A valine on one of the target's helices lay at the centre of this binding site, in a largely hydrophobic patch bordered by lysine and arginine side chains. The target was a polynucleotide kinase from Chitinophagaceae, possibly a single domain of it, and the binder was a helical miniprotein of 63 residues. Every structure and binding effect described here is a computed prediction, presumably a reasonable guess but never a measurement.

Target sequence: MQKYVLLDIDGVMVPASGWKPVELHPDGFYMFNRLAQKNLGRILMETGASVILTTTHRGRYKNDEWREVFRRRFQFAVNVQTIDDVYPKVIARKSFIPQPGTVTCIDSGSKKREHSRFCDVVGWLAMYGENRYVIIDDDTSLDALPAAVKRRWVKTSPAIGLNDEAAEKALTILNEF

Starting binder sequence: MKFGGIPVTKKELKRLKKAVKEVRKEYGDSLTETKVIAAAFLIVAFETGDFDKFFAYLEKVAN

Folding the sequences together gives this model.
């Protein structure tokens, strides 16, 4: 039984401070908030979960490069991959179809792609939804998920991120039978 | 009518069968039948804006 953390970075590992640039690690990516880093490290060590990156930054690096970004920050190997690696291409093409009056999965096709976290999550669920997982994310598009999936969502406050309370919720969700 | 054990309309079944063909064309035999069916429900959900049957299927296969 595999366990997964669907992990956002902005508003989770890197609290939102508006559009002001965040401090950079010597490797060129963001420094993680100290408390959020401690808390994610605890979650991963206690559960053995793999990280699925949902962040808008996910296209910046290949999976092996992301593993090094995490290894440098955590002092242990983290199994990391982007959600794009598991997102079915046939589903990605369909996600450009507008939905009337609801949460949209729109990448407009003829304009800059609009990134919906709901679309990323449901695409992952089609392939891996039978596994134990937690979603750690501040994105309000996830409010449209059904209760059964929302029970696995730790909604962070973007100004706070992955604090002790959010980490305890994530651990409970990953350890639930 | 049922698809993956979920009640569907005749119109939905036609869309779902088309979606299965698209998934299998892209993935061949690399996906389990459960994943093919889930992907088909999701494709139809994106076409219609109604995700209820996709999520019902996910709940069913989670036991």
């Amino acid at each position: 039984m595999q366990k997964y953390v669907l992990l956002d970075i902005d508003g989770v590992m890197v609290p939102a401070s508006g559009w002001k640039p965040v401090e950079l690690h010597p490797d060129g990516f963001y420094m993680f908030n100290r408390l959020a880093q401690k808390n994610l490290g605890r979650i991963l060590m206690e559960t053995g979960a793999s990280v699925i990156l949902t962040t808008t930054h996910r296209g910046r690096y290949k999976n092996d490069e992301w593993r090094e970004v995490f290894r440098r920050r955590f002092q242990f190997a983290v199994n990391v991959q982007t959600i794009d690696d598991v997102y079915p291409k046939v589903i990605a093409r369909k996600s450009f179809i507008p939905q009337p009056g609801t949460v949209t999965c729109i990448d407009s096709g003829s304009k800059k792609r609009e990134h919906s976290r709901f679309c990323d999550v449901v695409g992952w669920l089609a392939m891996y939804g039978e596994n134990r997982y937690v979603i750690i994310d501040d994105d309000t598009s996830l409010d449209a998920l059904p209760a059964a999936v929302k029970r696995r969502w730790v909604k962070t406050s973007p100004a706070i991120g992955l604090n002790d309370e959010a980490a305890e919720k994530a651990l409970t969700i990953l350890n639930e039978f | 009518m049922k698809f993956g054990g979920i009640p569907v309309t005749k119109k939905e079944l036609k869309r779902l069968k088309k979606a299965v063909k698209e998934v299998r064309k892209e993935y061949g035999d690399s996906l389990t039948e459960t994943k093919v069916i889930a992907a088909a429900f999701l494709i139809v959900a994106f076409e219609t804006g109604d995700f209820d049957k996709f999520f019902a299927y996910l709940e069913k296969v989670a036991n």

That central valine was the target's V122. In the starting model, the binder's second and third helices gathered L42, F46, F54 and F55 around it, while the first helix offered E22 and E26 to the target's K94 and R93. Each candidate carried one substitution and was compared with the best design so far.

## Candidate 1: A39I

A39I, in the binder's second helix, was expected to help binding greatly. The small alanine had only grazed the target's I91, A126 and M127, whereas isoleucine rested firmly against I91 and M127 and reached P88. The larger hydrophobic side chain probably filled space that alanine had left empty. Although the binder's L31 lost its contact with M127, this became the best design so far, and I39 was carried forward.

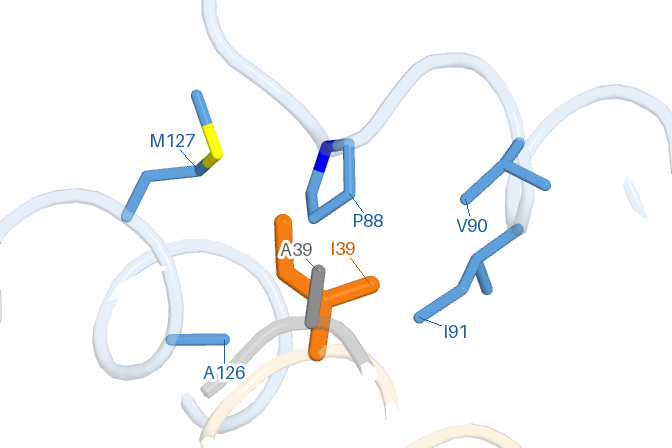
The A39I substitution among target residues P88, V90, I91, A126 and M127, with the old side chain in gray, the new one in orange and the target's residues in blue. Only one of the repeated predictions is pictured each time, with dashes for its possible hydrogen bonds; the text counts only contacts that most of the models share.

## Candidate 2: E59D

Shortening an acidic side chain in the third helix with E59D was expected to make little difference. Glutamate had no lasting contact with the target, and aspartate merely brushed the target's A148. The binder's F46 also lost touch with the target's C105, at no evident cost. Position 59 appeared peripheral, and E59 stayed.

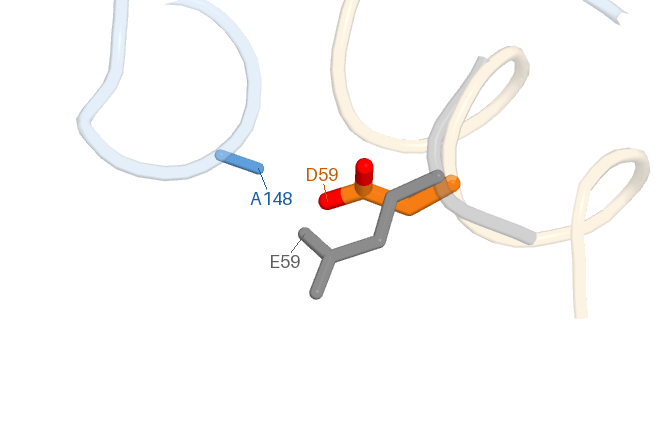
The E59D substitution beside the target's A148.

## Candidate 3: F46H

F46H, in the second helix, was expected to hurt. Phenylalanine had nestled among the target's I91, F96, C105, C119 and V122, but histidine retained only F96 and C105. Histidine is also aromatic, yet it is smaller and more polar, and its ring nitrogens favor hydrogen-bond partners. It probably made a poorer filling for this greasy hollow, and F46 was kept.

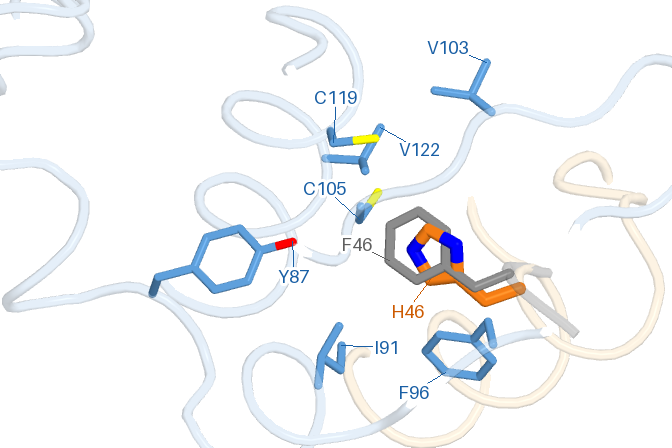
The F46H substitution with target residues including I91, F96, C105, C119 and V122.

## Candidate 4: V23L

The prediction for V23L, in the first helix, was that it would hurt badly. Valine had just skimmed the target's V90, and leucine pressed against it more fully, while the binder's E26 lost its contact with the target's K89. These small changes did not explain so large a penalty. Possibly the longer side chain disturbed how the first helix sat. V23 remained.

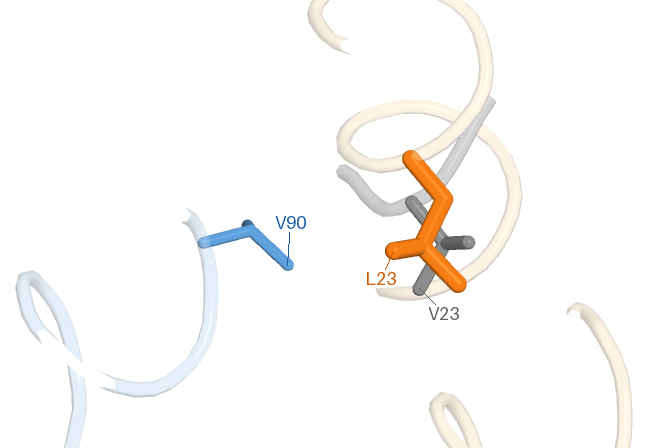
The V23L substitution next to the target's V90.

## Candidate 5: F55Y

Adding a hydroxyl group in the third helix through F55Y was expected to hurt. Phenylalanine had lain against the target's F118, V122, L145, P146 and V149, of which tyrosine held only V122 and P146. A hydroxyl lengthens the ring and is costly to bury without a hydrogen-bond partner, so it may have kept the ring from settling into this nonpolar pocket. The design kept F55.

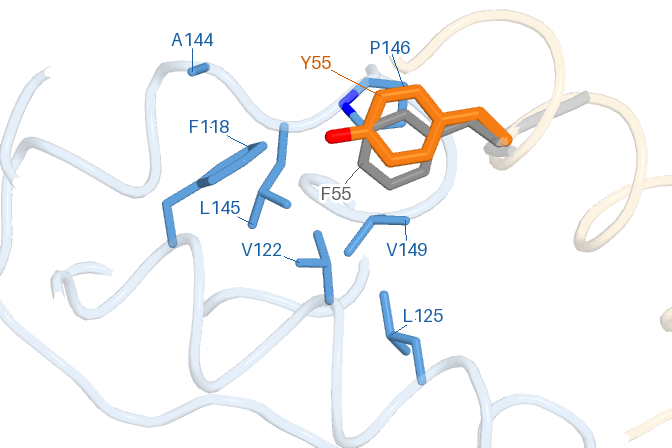
The F55Y substitution with target residues including F118, V122, L145, P146 and V149.

## Candidate 6: E47D

E47D, in the second helix, was expected neither to help nor to hurt. Glutamate had formed a salt bridge with the target's K94 in the starting model, but in the best design so far it leaned on the target's F96. The shorter aspartate made only glancing contact with F96 and the target's Q99. Close contact here seemed dispensable, and E47 was left in place.

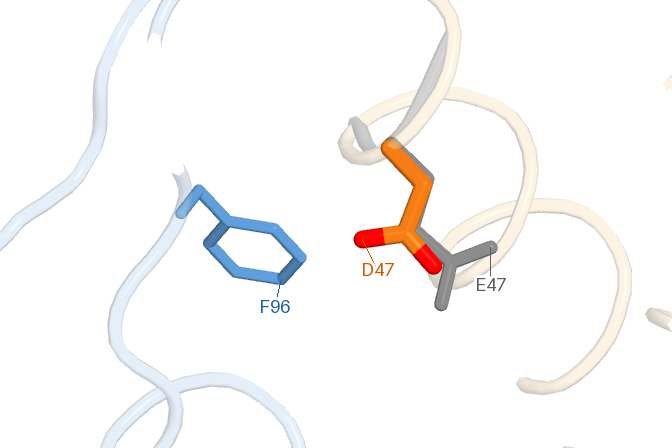
The E47D substitution near the target's F96.

## Candidate 7: F51L

Binding was expected to suffer from F51L, in the third helix. Both side chains met the target's F118, but elsewhere the binder's F55 lost the target's L145, and the binder's K35 lost its hydrogen bond to the backbone of target M127. The binder's R15 also came near the target's K94, bringing positive charges together. The broad phenyl ring may have braced the surrounding interface better than leucine could, and F51 stayed.

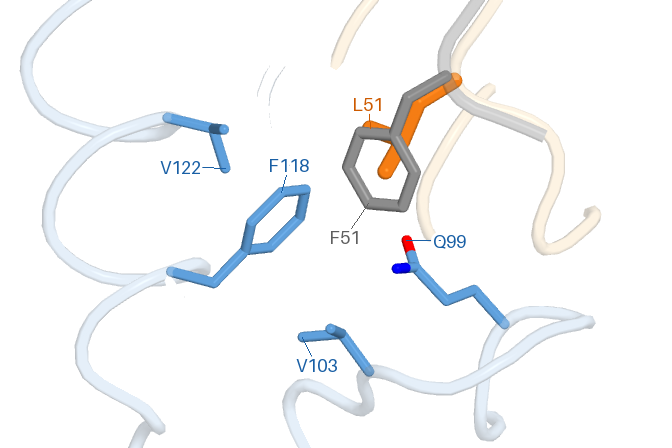
The F51L substitution with the target's Q99, V103, F118 and V122.

## Candidate 8: N63G

N63G, at the binder's C-terminus, left predicted binding essentially unchanged. Neither asparagine nor glycine held any persistent contact with the target. Chain ends are often mobile, and removing this side chain apparently took nothing from the interface. With no gain on offer, N63 was retained.

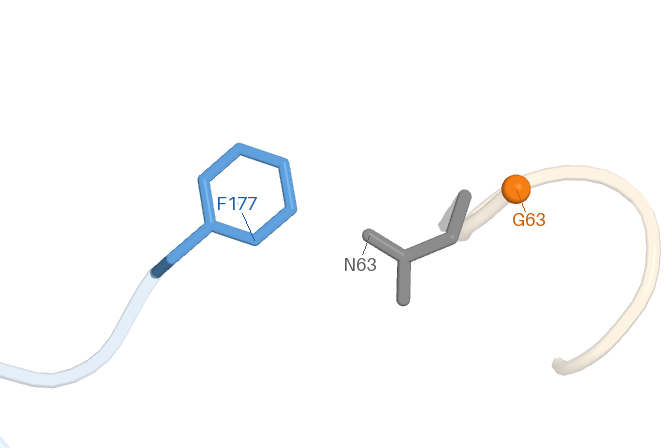
The N63G substitution shown with the target's F177.

## Candidate 9: L42K

L42K, in the middle of the second helix, was expected to hurt severely. Leucine had sat against the target's I91 and V122, at the heart of the hydrophobic patch. With lysine, the binder could not be placed on the target with confidence, so there were no reliable new contacts to examine. A long, charged side chain was presumably a poor fit for a space that suited a compact, nonpolar one. L42 was kept.

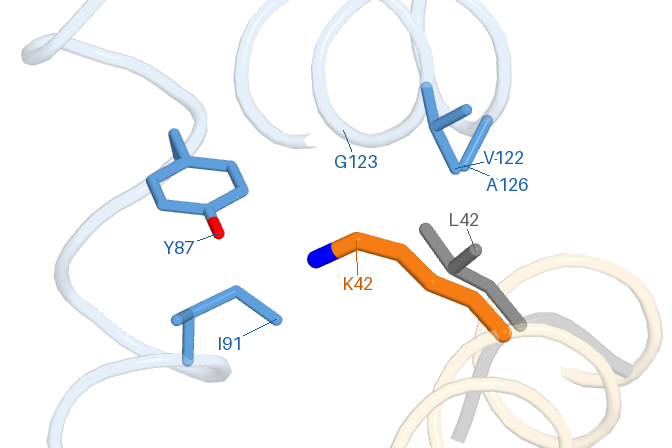
The L42K substitution with the target's Y87, I91, V122, G123 and A126.

## Candidate 10: L42Y

At the same position, L42Y was also expected to hurt a great deal. Tyrosine kept leucine's contacts with the target's I91 and V122, added P88, G123 and A126, and formed a hydrogen bond to the target's Y87. Its neighbors rearranged, however. The binder's I39 traded the target's P88 for A126, and the binder's F46 came away from the target's C119 and V122.

The binder's F51 and F54 gained contacts with the target's V122 and L125, respectively, but these did not compensate. The bulky ring probably made room for itself at the expense of a better overall fit, and leucine stayed.

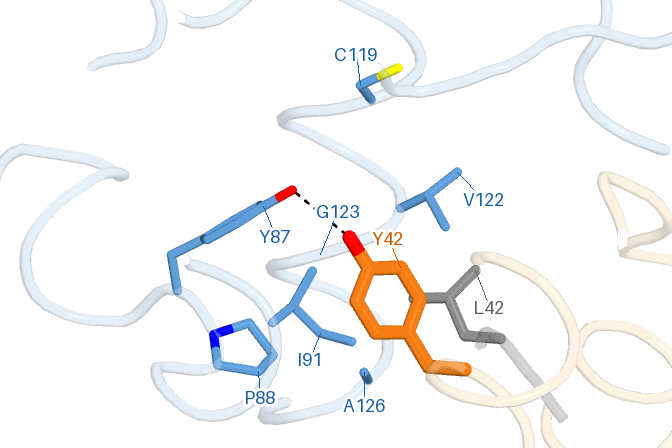
The L42Y substitution among the target's Y87, P88, I91, C119, V122, G123 and A126.

## Candidate 11: V23K

Placing a positive charge in the first helix with V23K was expected to hurt considerably. Lysine gave up valine's light touch on the target's V90 for equally faint contacts with I91 and A92, and the whole binder shifted. The binder's E22 lost its salt bridge to the target's K94, and its E26 lost the target's K89 and R93.

New salt bridges from the binder's E22 and E47 to R93, and a restored contact between binder L31 and target M127, did not make up the loss. Together with V23L, this suggested that the position had little room for a longer side chain. V23 was retained.

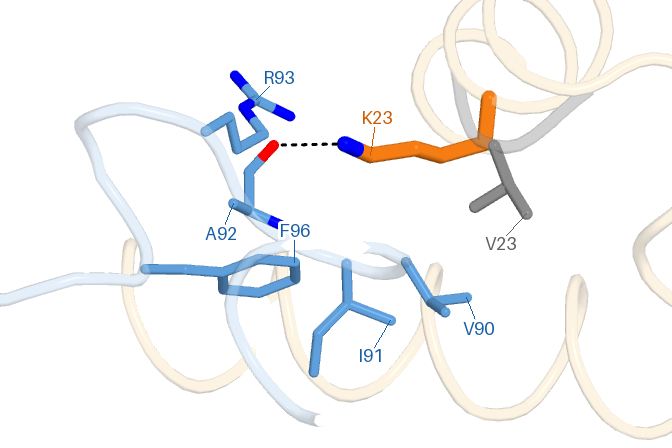
The V23K substitution with the target's V90, I91, A92, R93 and F96.

## Candidate 12: G49S

No real change in binding was expected from G49S, in the loop between the second and third helices. Glycine had only skirted the target's T102 and V103. Serine lay against the target's Q99 and T102 and made a hydrogen bond to the Q99 backbone, while the binder's R15 drew close to the like-charged K94 of the target. The effects may have cancelled, or the new bond may simply have replaced one to water. G49 stayed.

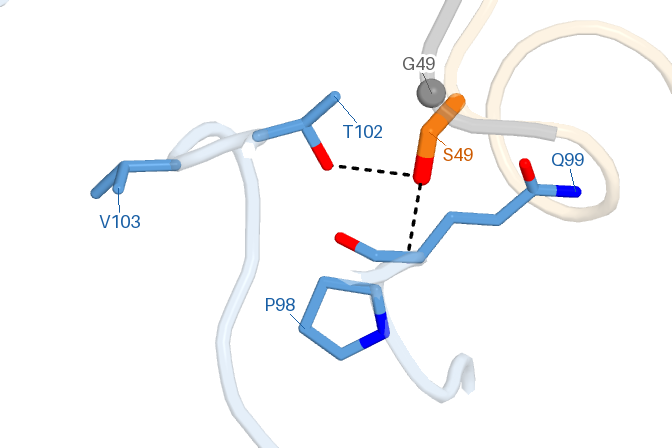
The G49S substitution near the target's P98, Q99, T102 and V103.

## Candidate 13: F54M

F54M, in the third helix, was expected to hurt substantially. Methionine touched the target's V122 and A126 just as phenylalanine had, though the binder's I39 lost its hold on the target's I91. The contacts explained the size of the drop only in part. A rigid, flat ring may have supported the binder's helices against the target in a way that flexible methionine could not. F54 was kept.

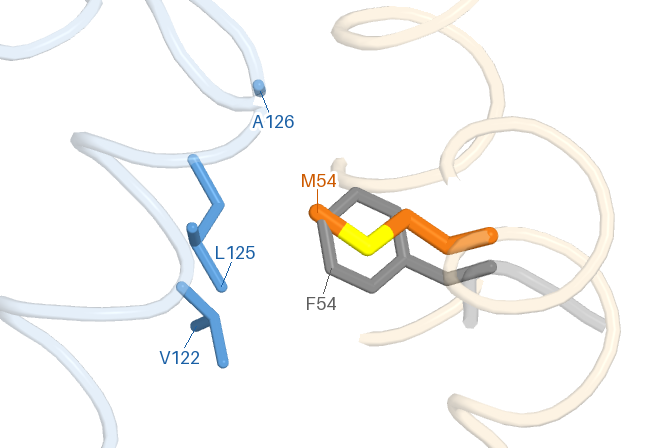
The F54M substitution beside the target's V122, L125 and A126.

## Candidate 14: K35L

K35L, in the second helix, was expected to do serious harm to binding. Lysine had both rested on the target's M127 and donated a hydrogen bond to its backbone, whereas leucine kept only the nonpolar contact. Farther away, the binder's F55 lost the target's L145, and its R15 approached the target's K94.

Lysine probably suited this spot because its hydrocarbon stem could cover the methionine while its amine met a backbone carbonyl at the end of the target's helix. It remained in the design.

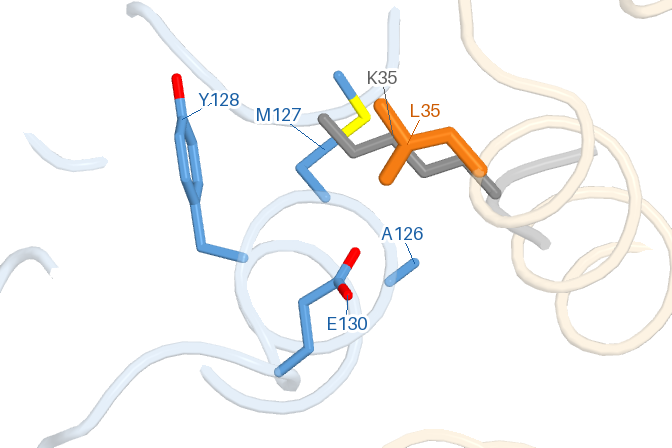
The K35L substitution with the target's A126, M127, Y128 and E130.

## Candidate 15: L42W

With L42W, in the second helix, the substitution was expected to hurt heavily. Tryptophan kept the target's V122 and spread across Y87, P88, G123 and A126, but it let go of I91. The binder's Y27, F51 and F54 picked up contacts, while binder E22 lost its salt bridge to target K94, binder E26 left target K89, and binder K35 lost its hydrogen bond to target M127.

As with lysine and tyrosine, a side chain longer than leucine seemed not to fit without unsettling the interface. L42 stayed.

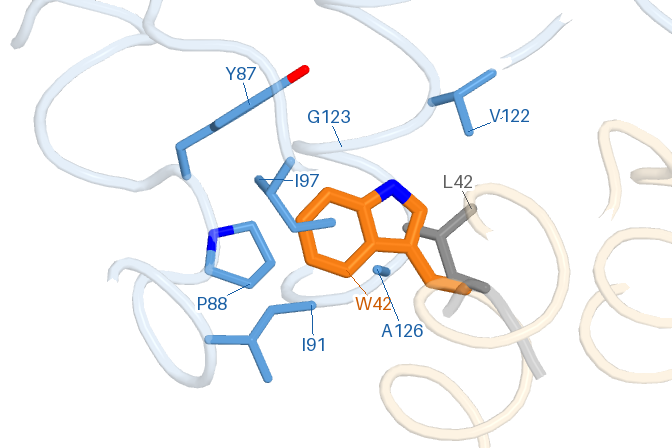
The L42W substitution with target residues including Y87, P88, I91, V122, G123 and A126.

## Candidate 16: A62Y

A62Y, at the end of the third helix, was expected to help. Alanine had made no sustained contact with the target. Tyrosine reached the target's loop residues G129 and E130 and formed a hydrogen bond to the backbone of its A126, although the binder's F55 lost the target's V149. At this rim of the site there was probably room for a large ring, and its hydroxyl could find a partner. Y62 was carried forward.

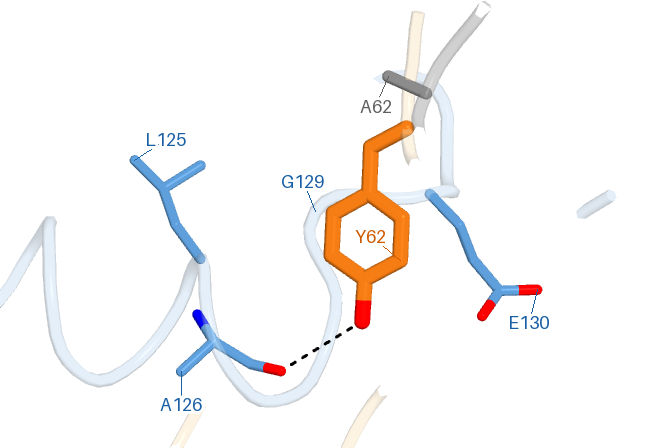
The A62Y substitution with the target's L125, A126, G129 and E130.

## The resulting design

The best design overall combined A39I and A62Y. It was expected to bind far better than the starting design, and its interface was predicted with confidence.

Final binder sequence: MKFGGIPVTKKELKRLKKAVKEVRKEYGDSLTETKVIAIAFLIVAFETGDFDKFFAYLEKVYN

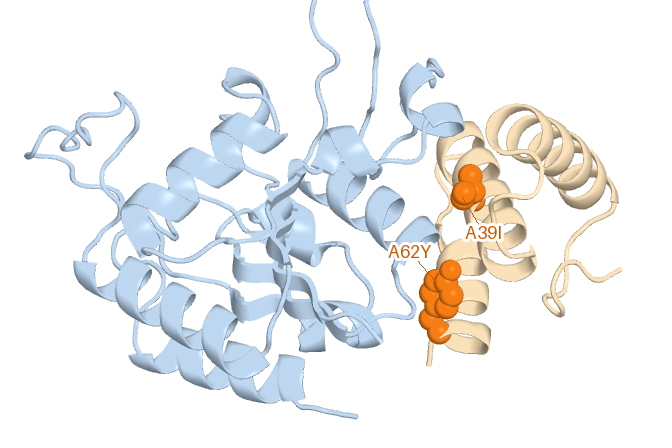
The whole final complex, with the target in pale blue, the binder in pale orange and the side chains that differ from the start as orange spheres.

## What this target wants from a binder

The predictions favored a closely fitted hydrophobic core over the target's I91, F118, V122 and A126. On the binder, that meant isoleucine at 39, leucine at 42 and phenylalanine at 46, 51, 54 and 55. The binder's A38, I43 and L58 completed this surface but were never varied.

At the rim, the models favored side chains that combined nonpolar contact with a hydrogen bond to the target's backbone, as the binder's K35 did at M127 and its Y62 did at A126. The binder's E22 and E26 paired with the target's K94 and R93, though neither was tested directly. The small changes tried at binder positions 47, 49, 59 and 63 were close to neutral.

The predictions argued against longer side chains at binder positions 23 and 42, more polar rings at 46 and 55, aliphatic replacements for the rings at 51 and 54, and giving up the amine at 35. Extra contacts alone were no guide to predicted binding, which improved where a larger side chain reached the target while leaving its neighbors largely undisturbed.